The target is a MoaD/ThiS family protein from Bdellovibrio.

Target sequence: MKIDIKLFGQAKDYFPTSHFQIMSEKESLTVAEIKMKLISQALQPEKSRALIEDSALATEVRVLQNHEQITSGGVIFVLPPVCGG

Starting minibinder sequence: DDEDEDEDERLRELIEEFAELIFLFFRLFRNARREGLGSNRRLARLEARLIKLAEKFRRLVRNGGNEAEFERAYRRFMRAFTEFINLVRRLQAQ

In silico complex, binder last:
């Protein structure tokens, strides 16, 4: 399975590009598993963990719940938390 | 010179990211209404605010806004969009 990642806002601070692919041989990935892969590929994985775990993931169609999984590749948008207001 | 090129590149990247975020908002907005969330009063207010901020973006593009104007609009949009995302997730979990 191939997933195109698009990062917004503060999430971009932890990766060399805001747009990249992650790969998995699994036929499905949960939101949690996608986040674990993102954390493992971040420039500073331990510093990125809180922000990535608190981020929302969305497809081009809907916002994903934490327990949901995707079964086909495609684009996943990473939407960081915004505090302060 | 190099500083002018860096600012132009940052502005282009900001405009592109803002445009992509607006595109995503409208797709998720349509989905939320399809799923019956459109009657929620808080969500409707957030949607209206996001639409106004998207119109502000279009005016800035049309009128040649500067980096500071785009950054301010982007931050307001992103904050409201995060609230929209969190509310949609909360409503769908109920």
């Amino acid at each position: 399975m191939k997933i195109d990642i698009k990062l917004f806002g503060q999430a971009k601070d932890y990766f060399p590009t805001s747009h990249f692919q992650i790969m998995s041989e699994k036929e499905s990935l949960t939101v949690a598993e996608i986040k674990m892969k993102l954390i493992s590929q971040a420039l500073q994985p331990e510093k990125s963990r809180a922000l990535i775990e608190d981020s929302a993931l969305a497809t081009e169609v809907r916002v994903l719940q934490n327990h949901e999984q995707i079964t086909s590749g495609g684009v996943i948008f990473v939407l960081p938390p915004v505090c302060g207001g | 010179d190099d500083e002018d090129e860096d600012e132009d590149e940052r502005l282009r990247e900001l405009i592109e990211e803002f445009a992509e975020l607006i595109f995503l908002f409208f797709r998720l907005f349509r989905n939320a209404r399809r799923e019956g969330l459109g009657s929620n009063r808080r969500l409707a207010r957030l949607e209206a605010r996001l639409i106004k901020l998207a119109e502000k973006f279009r005016r800035l593009v049309r009128n040649g806004g500067n980096e500071a104007e785009f950054e301010r609009a982007y931050r307001r949009f992103m904050r409201a969009f995060t609230e929209f995302i969190n509310l949609v997730r909360r409503l769908q979990a109920q």

Every structure here, and every gain, loss or tie, is estimated by computation rather than measured.

## Variant 1: positions 20 and 24

With isoleucine in place of the binder's Glu20 and phenylalanine in place of Leu24, the predicted effect is strongly negative. In the starting design, these first-helix residues lie against the target's Phe77, with Glu20 also reaching Phe8 and pairing with Lys6, and Leu24 touching Leu79. The variant cannot be placed reliably on the target, so neither swap can be singled out.

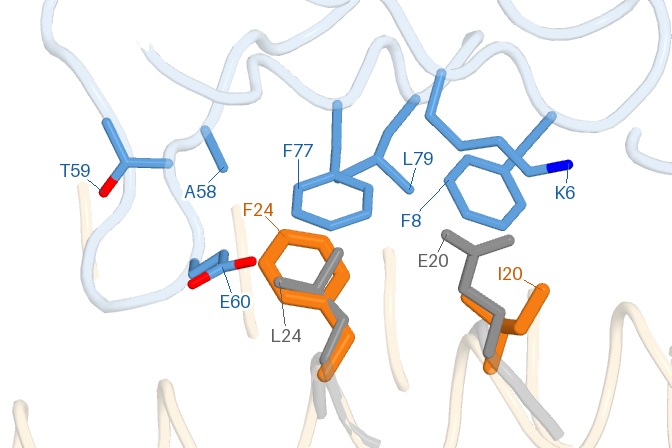
Isoleucine at 20 and phenylalanine at 24 near target Lys6, Phe8, Phe77 and Leu79, with old side chains gray, new ones orange and target residues blue. Here and below, any dashes link polar atoms that lie close in one sampled model; some don't hold up in repeat predictions, and the text doesn't count them.

## Variant 2: positions 24, 74 and 85

Methionine in place of Leu24, phenylalanine in place of Tyr74 and valine in place of Ile85 are predicted to be highly deleterious. Met24 adds the target's Phe8 to leucine's partners, Val85 keeps target Val63 and Leu79, and Phe74 loses a marginal contact. The binder's Arg89 now approaches target Lys35. That repulsion, or looser packing by the smaller valine, may contribute.

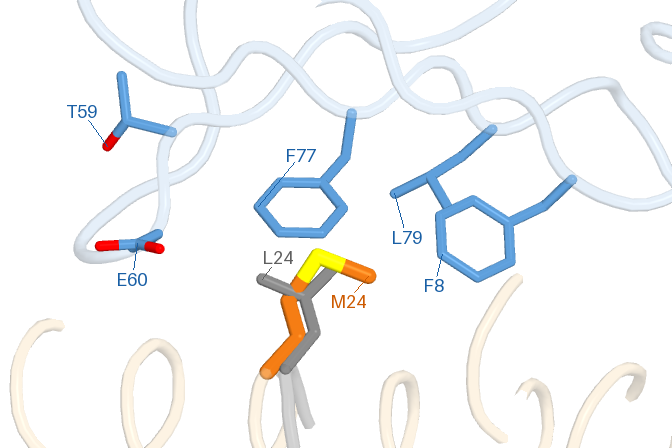
Methionine at 24 near target Phe8, Phe77 and Leu79.

## Variant 3: position 17

Aspartate in place of Glu17 is predicted to bind better, and this variant becomes the running best. Asp17 retains the salt bridge to target Lys12 and the contact with Phe8, but gives up packing against Lys12 and a hydrogen bond to the Gly9 backbone. The contacts do not explain the gain, though a shorter acid may sacrifice less flexibility in forming its ion pair.

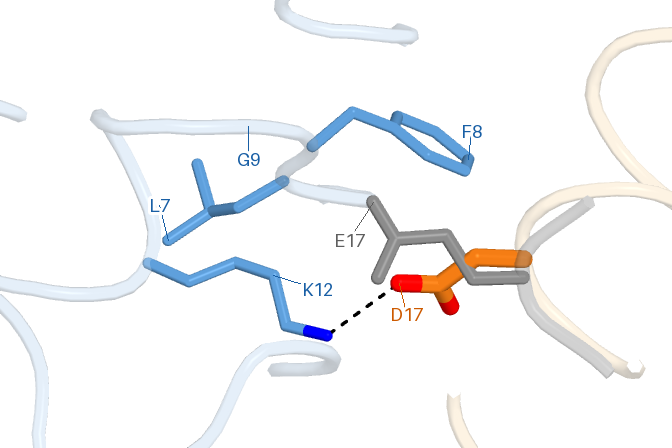
Aspartate at 17 beside target Phe8, Gly9 and Lys12.

## Variant 4: positions 78 and 89

The third helix receives tyrosine in place of Met78 and lysine in place of Arg89. The predicted effect is positive, and both swaps are carried forward. Where methionine only grazes target Val82, tyrosine rests against it and hydrogen bonds to the Pro80 backbone. Lys89 preserves arginine's contacts with target Val63, Gln65 and Asn66, while the binder's Leu24 loses Leu79. Tyrosine's ring and hydroxyl offer a plausible explanation, although the swaps are not tested apart.

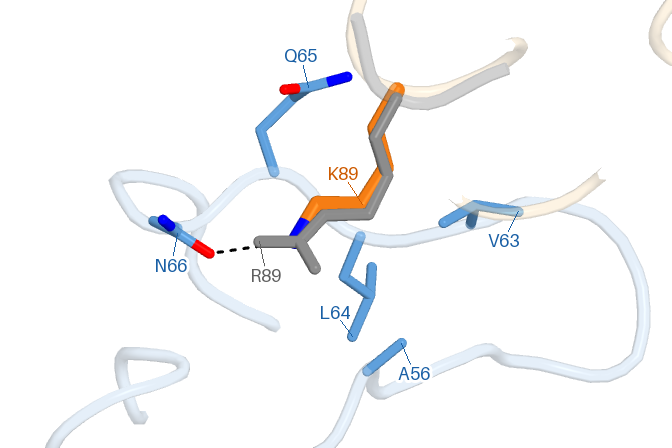
Lysine at 89 beside target Val63, Gln65 and Asn66.

## Variant 5: positions 20, 23 and 27

Isoleucine in place of Glu20, arginine in place of Phe23 and serine in place of Arg27 are predicted to be beneficial, and all join the running best. Ile20 trades the salt bridge with target Lys6 for nonpolar contact with Phe77, keeping Phe8. Ser27 maintains arginine's hydrogen bond to the target's Glu60 backbone, and the binder's Leu24 now meets Glu60. Position 23 has no lasting contact either way.

Credit belongs to the group. Since Ile20 is accommodated here, suspicion in variant 1 shifts toward Phe24.

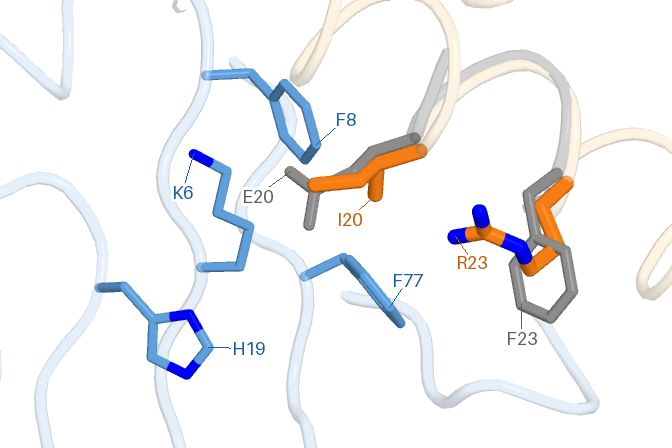
Isoleucine at 20 and arginine at 23, with target Lys6, Phe8, His19 and Phe77.

## Variant 6: positions 28, 31 and 84

A variant with tryptophan in place of Leu28, histidine in place of Asn31 and tryptophan in place of Phe84 is predicted to bind worse. Trp28 extends leucine's contacts with target Val61 and Arg62 to Ala58 and Val63, and hydrogen bonds to the Thr59 and Glu60 backbone. Position 31 shifts from Val61 to Arg62, while 84 stays off the target. The binder's Arg79 and Thr82 both lose Val82, so the added bulk may disturb the fit elsewhere.

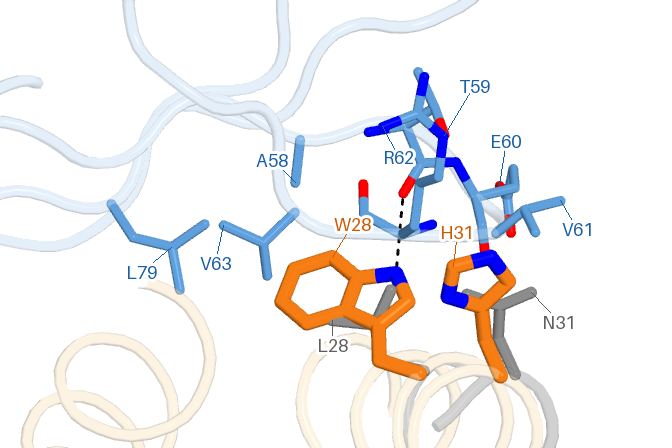
Tryptophan at 28 and histidine at 31 along target Ala58 to Val63.

## Variant 7: positions 21, 24 and 89

For tyrosine in place of Leu21, lysine in place of Leu24 and isoleucine in place of Lys89, the predicted effect is sharply negative. No dependable complex emerges. In the running best, Leu21 touches target Phe8, Leu24 touches Glu60 and Phe77, and Lys89 hydrogen bonds to Gln65 and Asn66. Crowding Phe8, burying a charge near Phe77 or removing the polar side chain at 89 could each be costly.

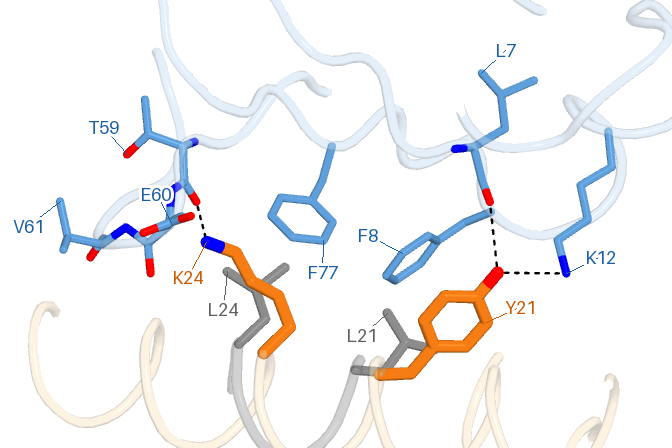
Tyrosine at 21 and lysine at 24 near target Phe8, Glu60 and Phe77.

## Variant 8: positions 21 and 31

Phenylalanine in place of Leu21 with tryptophan in place of Asn31 is predicted to bind far worse. Both rings reach more of the target, Phe21 adding Leu79 and Trp31 adding Arg62 and Val63. Between them, however, the binder's Leu24 and Ser27 lose Glu60, and Leu28 loses Val61. The larger residues may lever the first helix away from this loop.

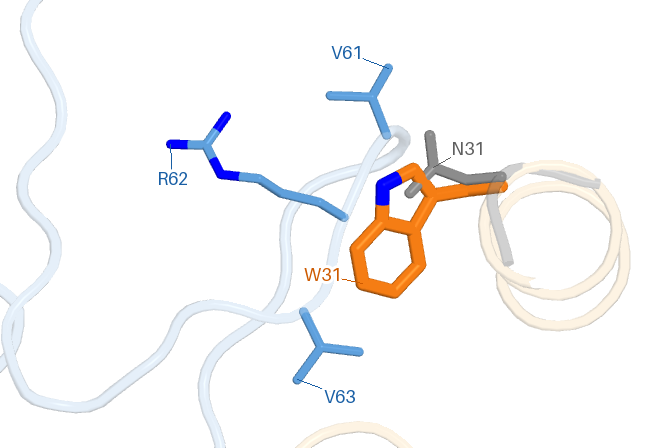
Tryptophan at 31 beside target Val61, Arg62 and Val63.

## Variant 9: positions 28, 31 and 79

Tryptophan in place of Leu28, histidine in place of Asn31 and alanine in place of Arg79 are predicted to be deleterious. Trp28 again spreads over the target loop, now reaching Leu79 too, and His31 moves to Arg62. Ala79 keeps only a trace of arginine's contact with target Val82. A new salt bridge from binder Arg23 to target Glu60 apparently fails to compensate for this and for Lys89's lost hydrogen bond to Asn66.

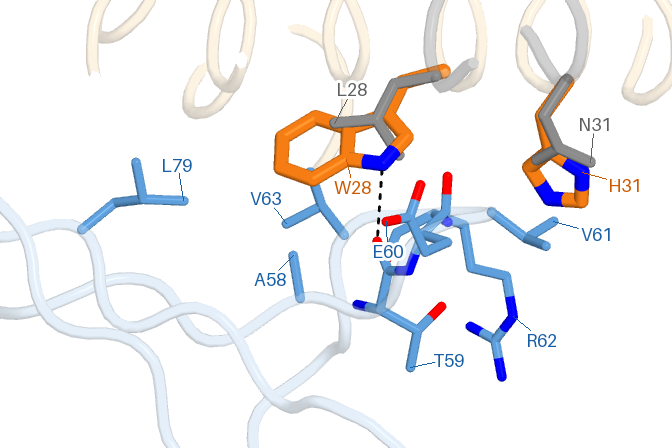
Tryptophan at 28 and histidine at 31 near target Val61, Arg62 and Leu79.

## Variant 10: positions 24, 78 and 81

With phenylalanine in place of Leu24, aspartate in place of Tyr78 and tryptophan in place of Phe81, the design is predicted to bind much worse. Its placement is too uncertain to read contacts. Aspartate removes the ring lying against target Val82, while the other swaps enlarge residues facing Phe77 and Leu79. Phe24 recurs from variant 1, again in company.

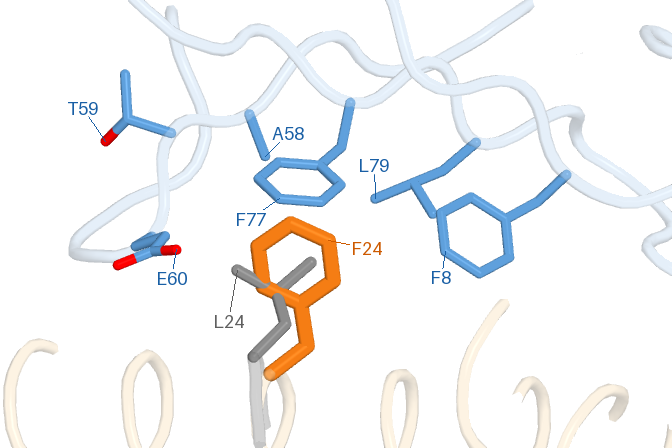
Phenylalanine at 24 near target Phe8, Glu60, Phe77 and Leu79.

## Variant 11: positions 31, 41 and 68

Histidine in place of Asn31, alanine in place of Arg41 and arginine in place of Ala68 are predicted to be neutral, leaving the running best unchanged. His31 keeps asparagine's contact with target Val61, and the other positions lie off the interface. The binder's Leu24 loses Glu60, but histidine seems tolerable while Leu28 remains.

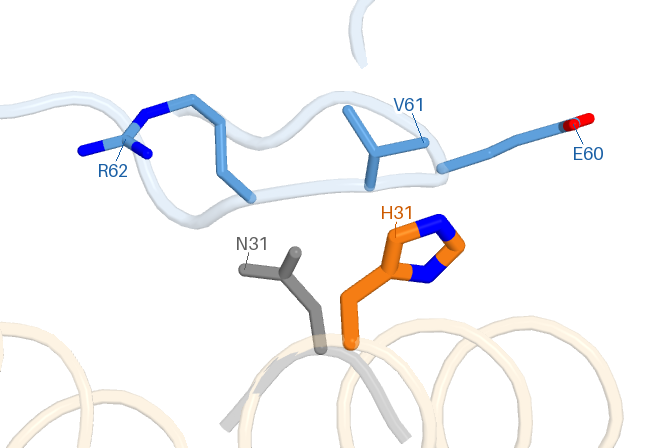
Histidine at 31 beside target Glu60, Val61 and Arg62.

## Variant 12: position 92

Leucine in place of Gln92 has a negligible predicted effect and is not kept. Glutamine only brushes target Val63 and Gln65, and leucine brushes Gln65. Binder Leu28 picks up Ala58, but position 92 appears too peripheral for a nonpolar side chain to bury much surface.

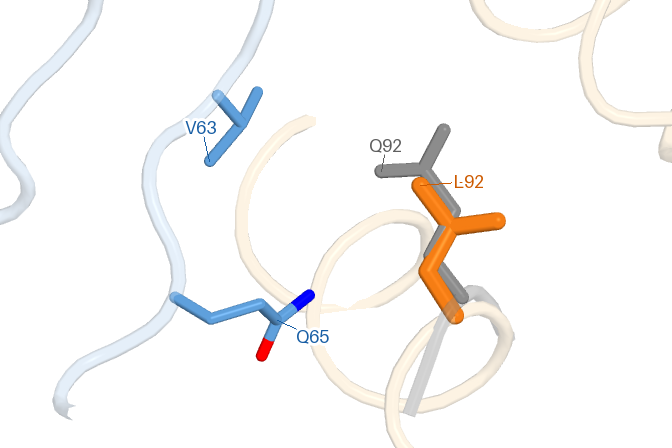
Leucine at 92 near target Val63 and Gln65.

## Variant 13: positions 27, 28 and 75

Glutamate in place of Ser27, isoleucine in place of Leu28 and tyrosine in place of Arg75 are predicted to bind about as well as the running best, which stands. Ile28 adds target Val63, and Tyr75 finds Val82. Meanwhile, position 27 loses its hydrogen bond to Glu60, and binder Asn31 loses Val61. These changes may cancel.

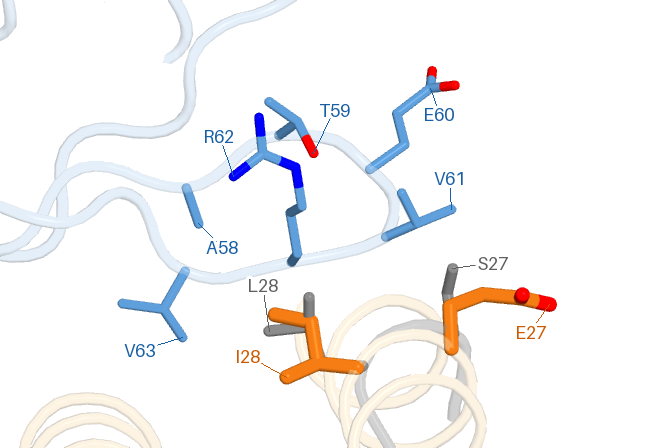
Glutamate at 27 and isoleucine at 28 along target Glu60 to Val63.

## Variant 14: positions 28 and 31

Tryptophan in place of Leu28 and histidine in place of Asn31, with no other swap, have a negative predicted effect. The pair contacts the target as in variant 9, and binder Arg23 again pairs with Glu60. On the third helix, Phe81 loses target Leu79 and Lys89 loses Asn66.

The pair alone thus suffices for a predicted loss. Because variant 11 tolerates His31, the likelier cause is Trp28, by itself or with histidine. Its extensive contacts seem to come at the other helix's expense.

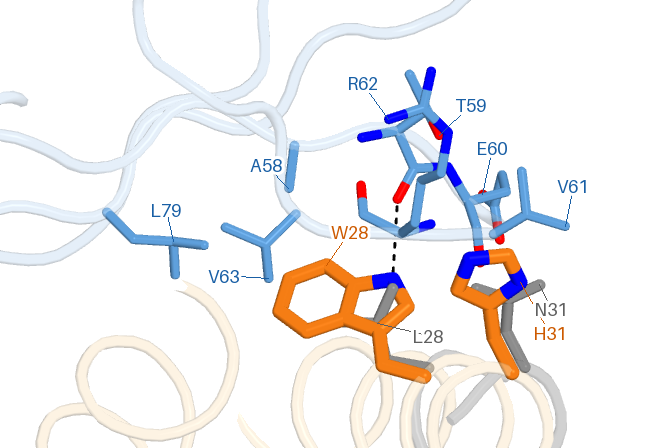
Tryptophan at 28 and histidine at 31 with target Ala58 to Val63 and Leu79.

## Variant 15: positions 79, 92 and 93

The predicted effect is neutral for threonine in place of Arg79, arginine in place of Gln92 and leucine in place of Ala93, and none is retained. Arg92 gains a salt bridge to target Glu68 and a hydrogen bond to the Val63 backbone, and both it and Leu93 settle against Gln65. These gains may be offset by Arg92's proximity to the like-charged Arg62 and by Thr79's faint contact with Val82.

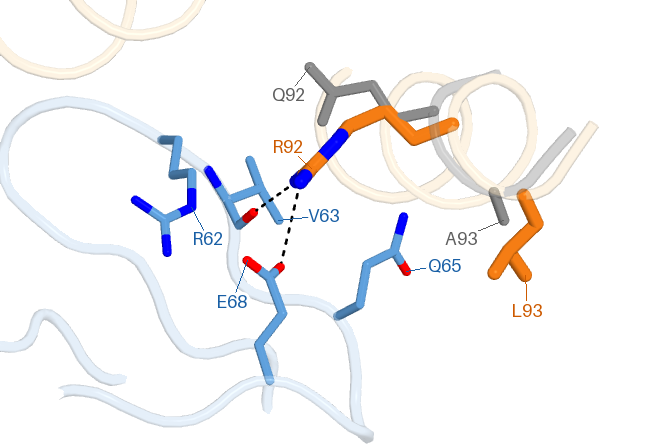
Arginine at 92 and leucine at 93 near target Arg62, Val63, Gln65 and Glu68.

## Variant 16: position 84

Tryptophan in place of Phe84 is predicted to be neutral and is not adopted. Neither ring engages the target. Elsewhere, binder Tyr78 gains target Leu79, while Leu24 loses Glu60 and Thr82 loses Val82. Trp84 is therefore unlikely to explain variant 6.

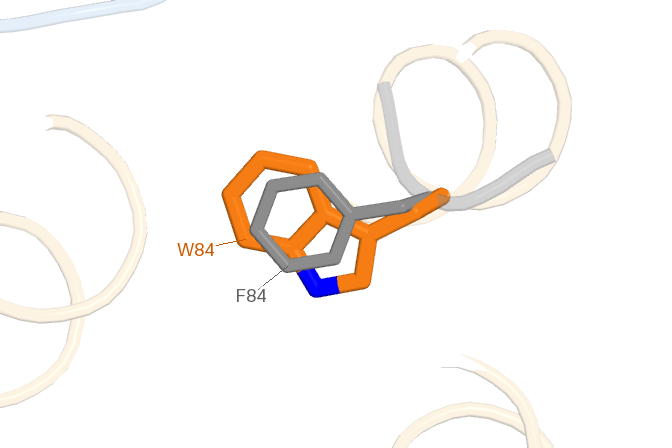
Tryptophan at 84, with no target residue close enough to draw.

## What the target asks of a binder

The overall best is variant 5, carrying Asp17, Ile20, Arg23, Ser27, Tyr78 and Lys89. It is predicted to bind far better than the starting design, with a confidently modelled interface.

Final sequence: DDEDEDEDERLRELIEDFAILIRLFFSLFRNARREGLGSNRRLARLEARLIKLAEKFRRLVRNGGNEAEFERAYRRFYRAFTEFINLVKRLQAQ

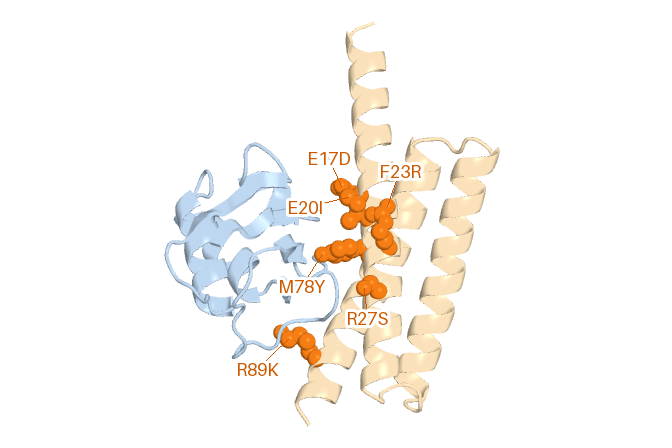
The final complex, with the target pale blue, the binder pale orange and side chains that differ from the start as orange spheres.

Along the binder's first helix, the predictions favor a short acid at 17, which in the final model pairs with target Lys6 and Lys12, with Glu13 also meeting Lys12. They favor medium-sized aliphatic residues at 20, 21 and 24 over target Phe8 and Phe77. Against the target's Glu60 to Arg62 loop, serine suits 27, leucine or isoleucine suits 28, and asparagine or histidine suits 31.

On the third helix, the favored design has Tyr78 hydrogen bonding to the target's Pro80 backbone and joining Arg79 and Thr82 around Val82. Phe81 covers target Leu79, Ile85 and Val88 cover Val63, and Lys89 hydrogen bonds to Gln65 and Asn66. The swaps tried at 84 and 92 offer no predicted gain.

The predictions argue against replacing Leu24, or putting aromatic rings at 21 or tryptophan at 28 or 31, though all these appear only in combinations. They favor side chains that let both helices stay seated over bulky ones that merely touch more of the target.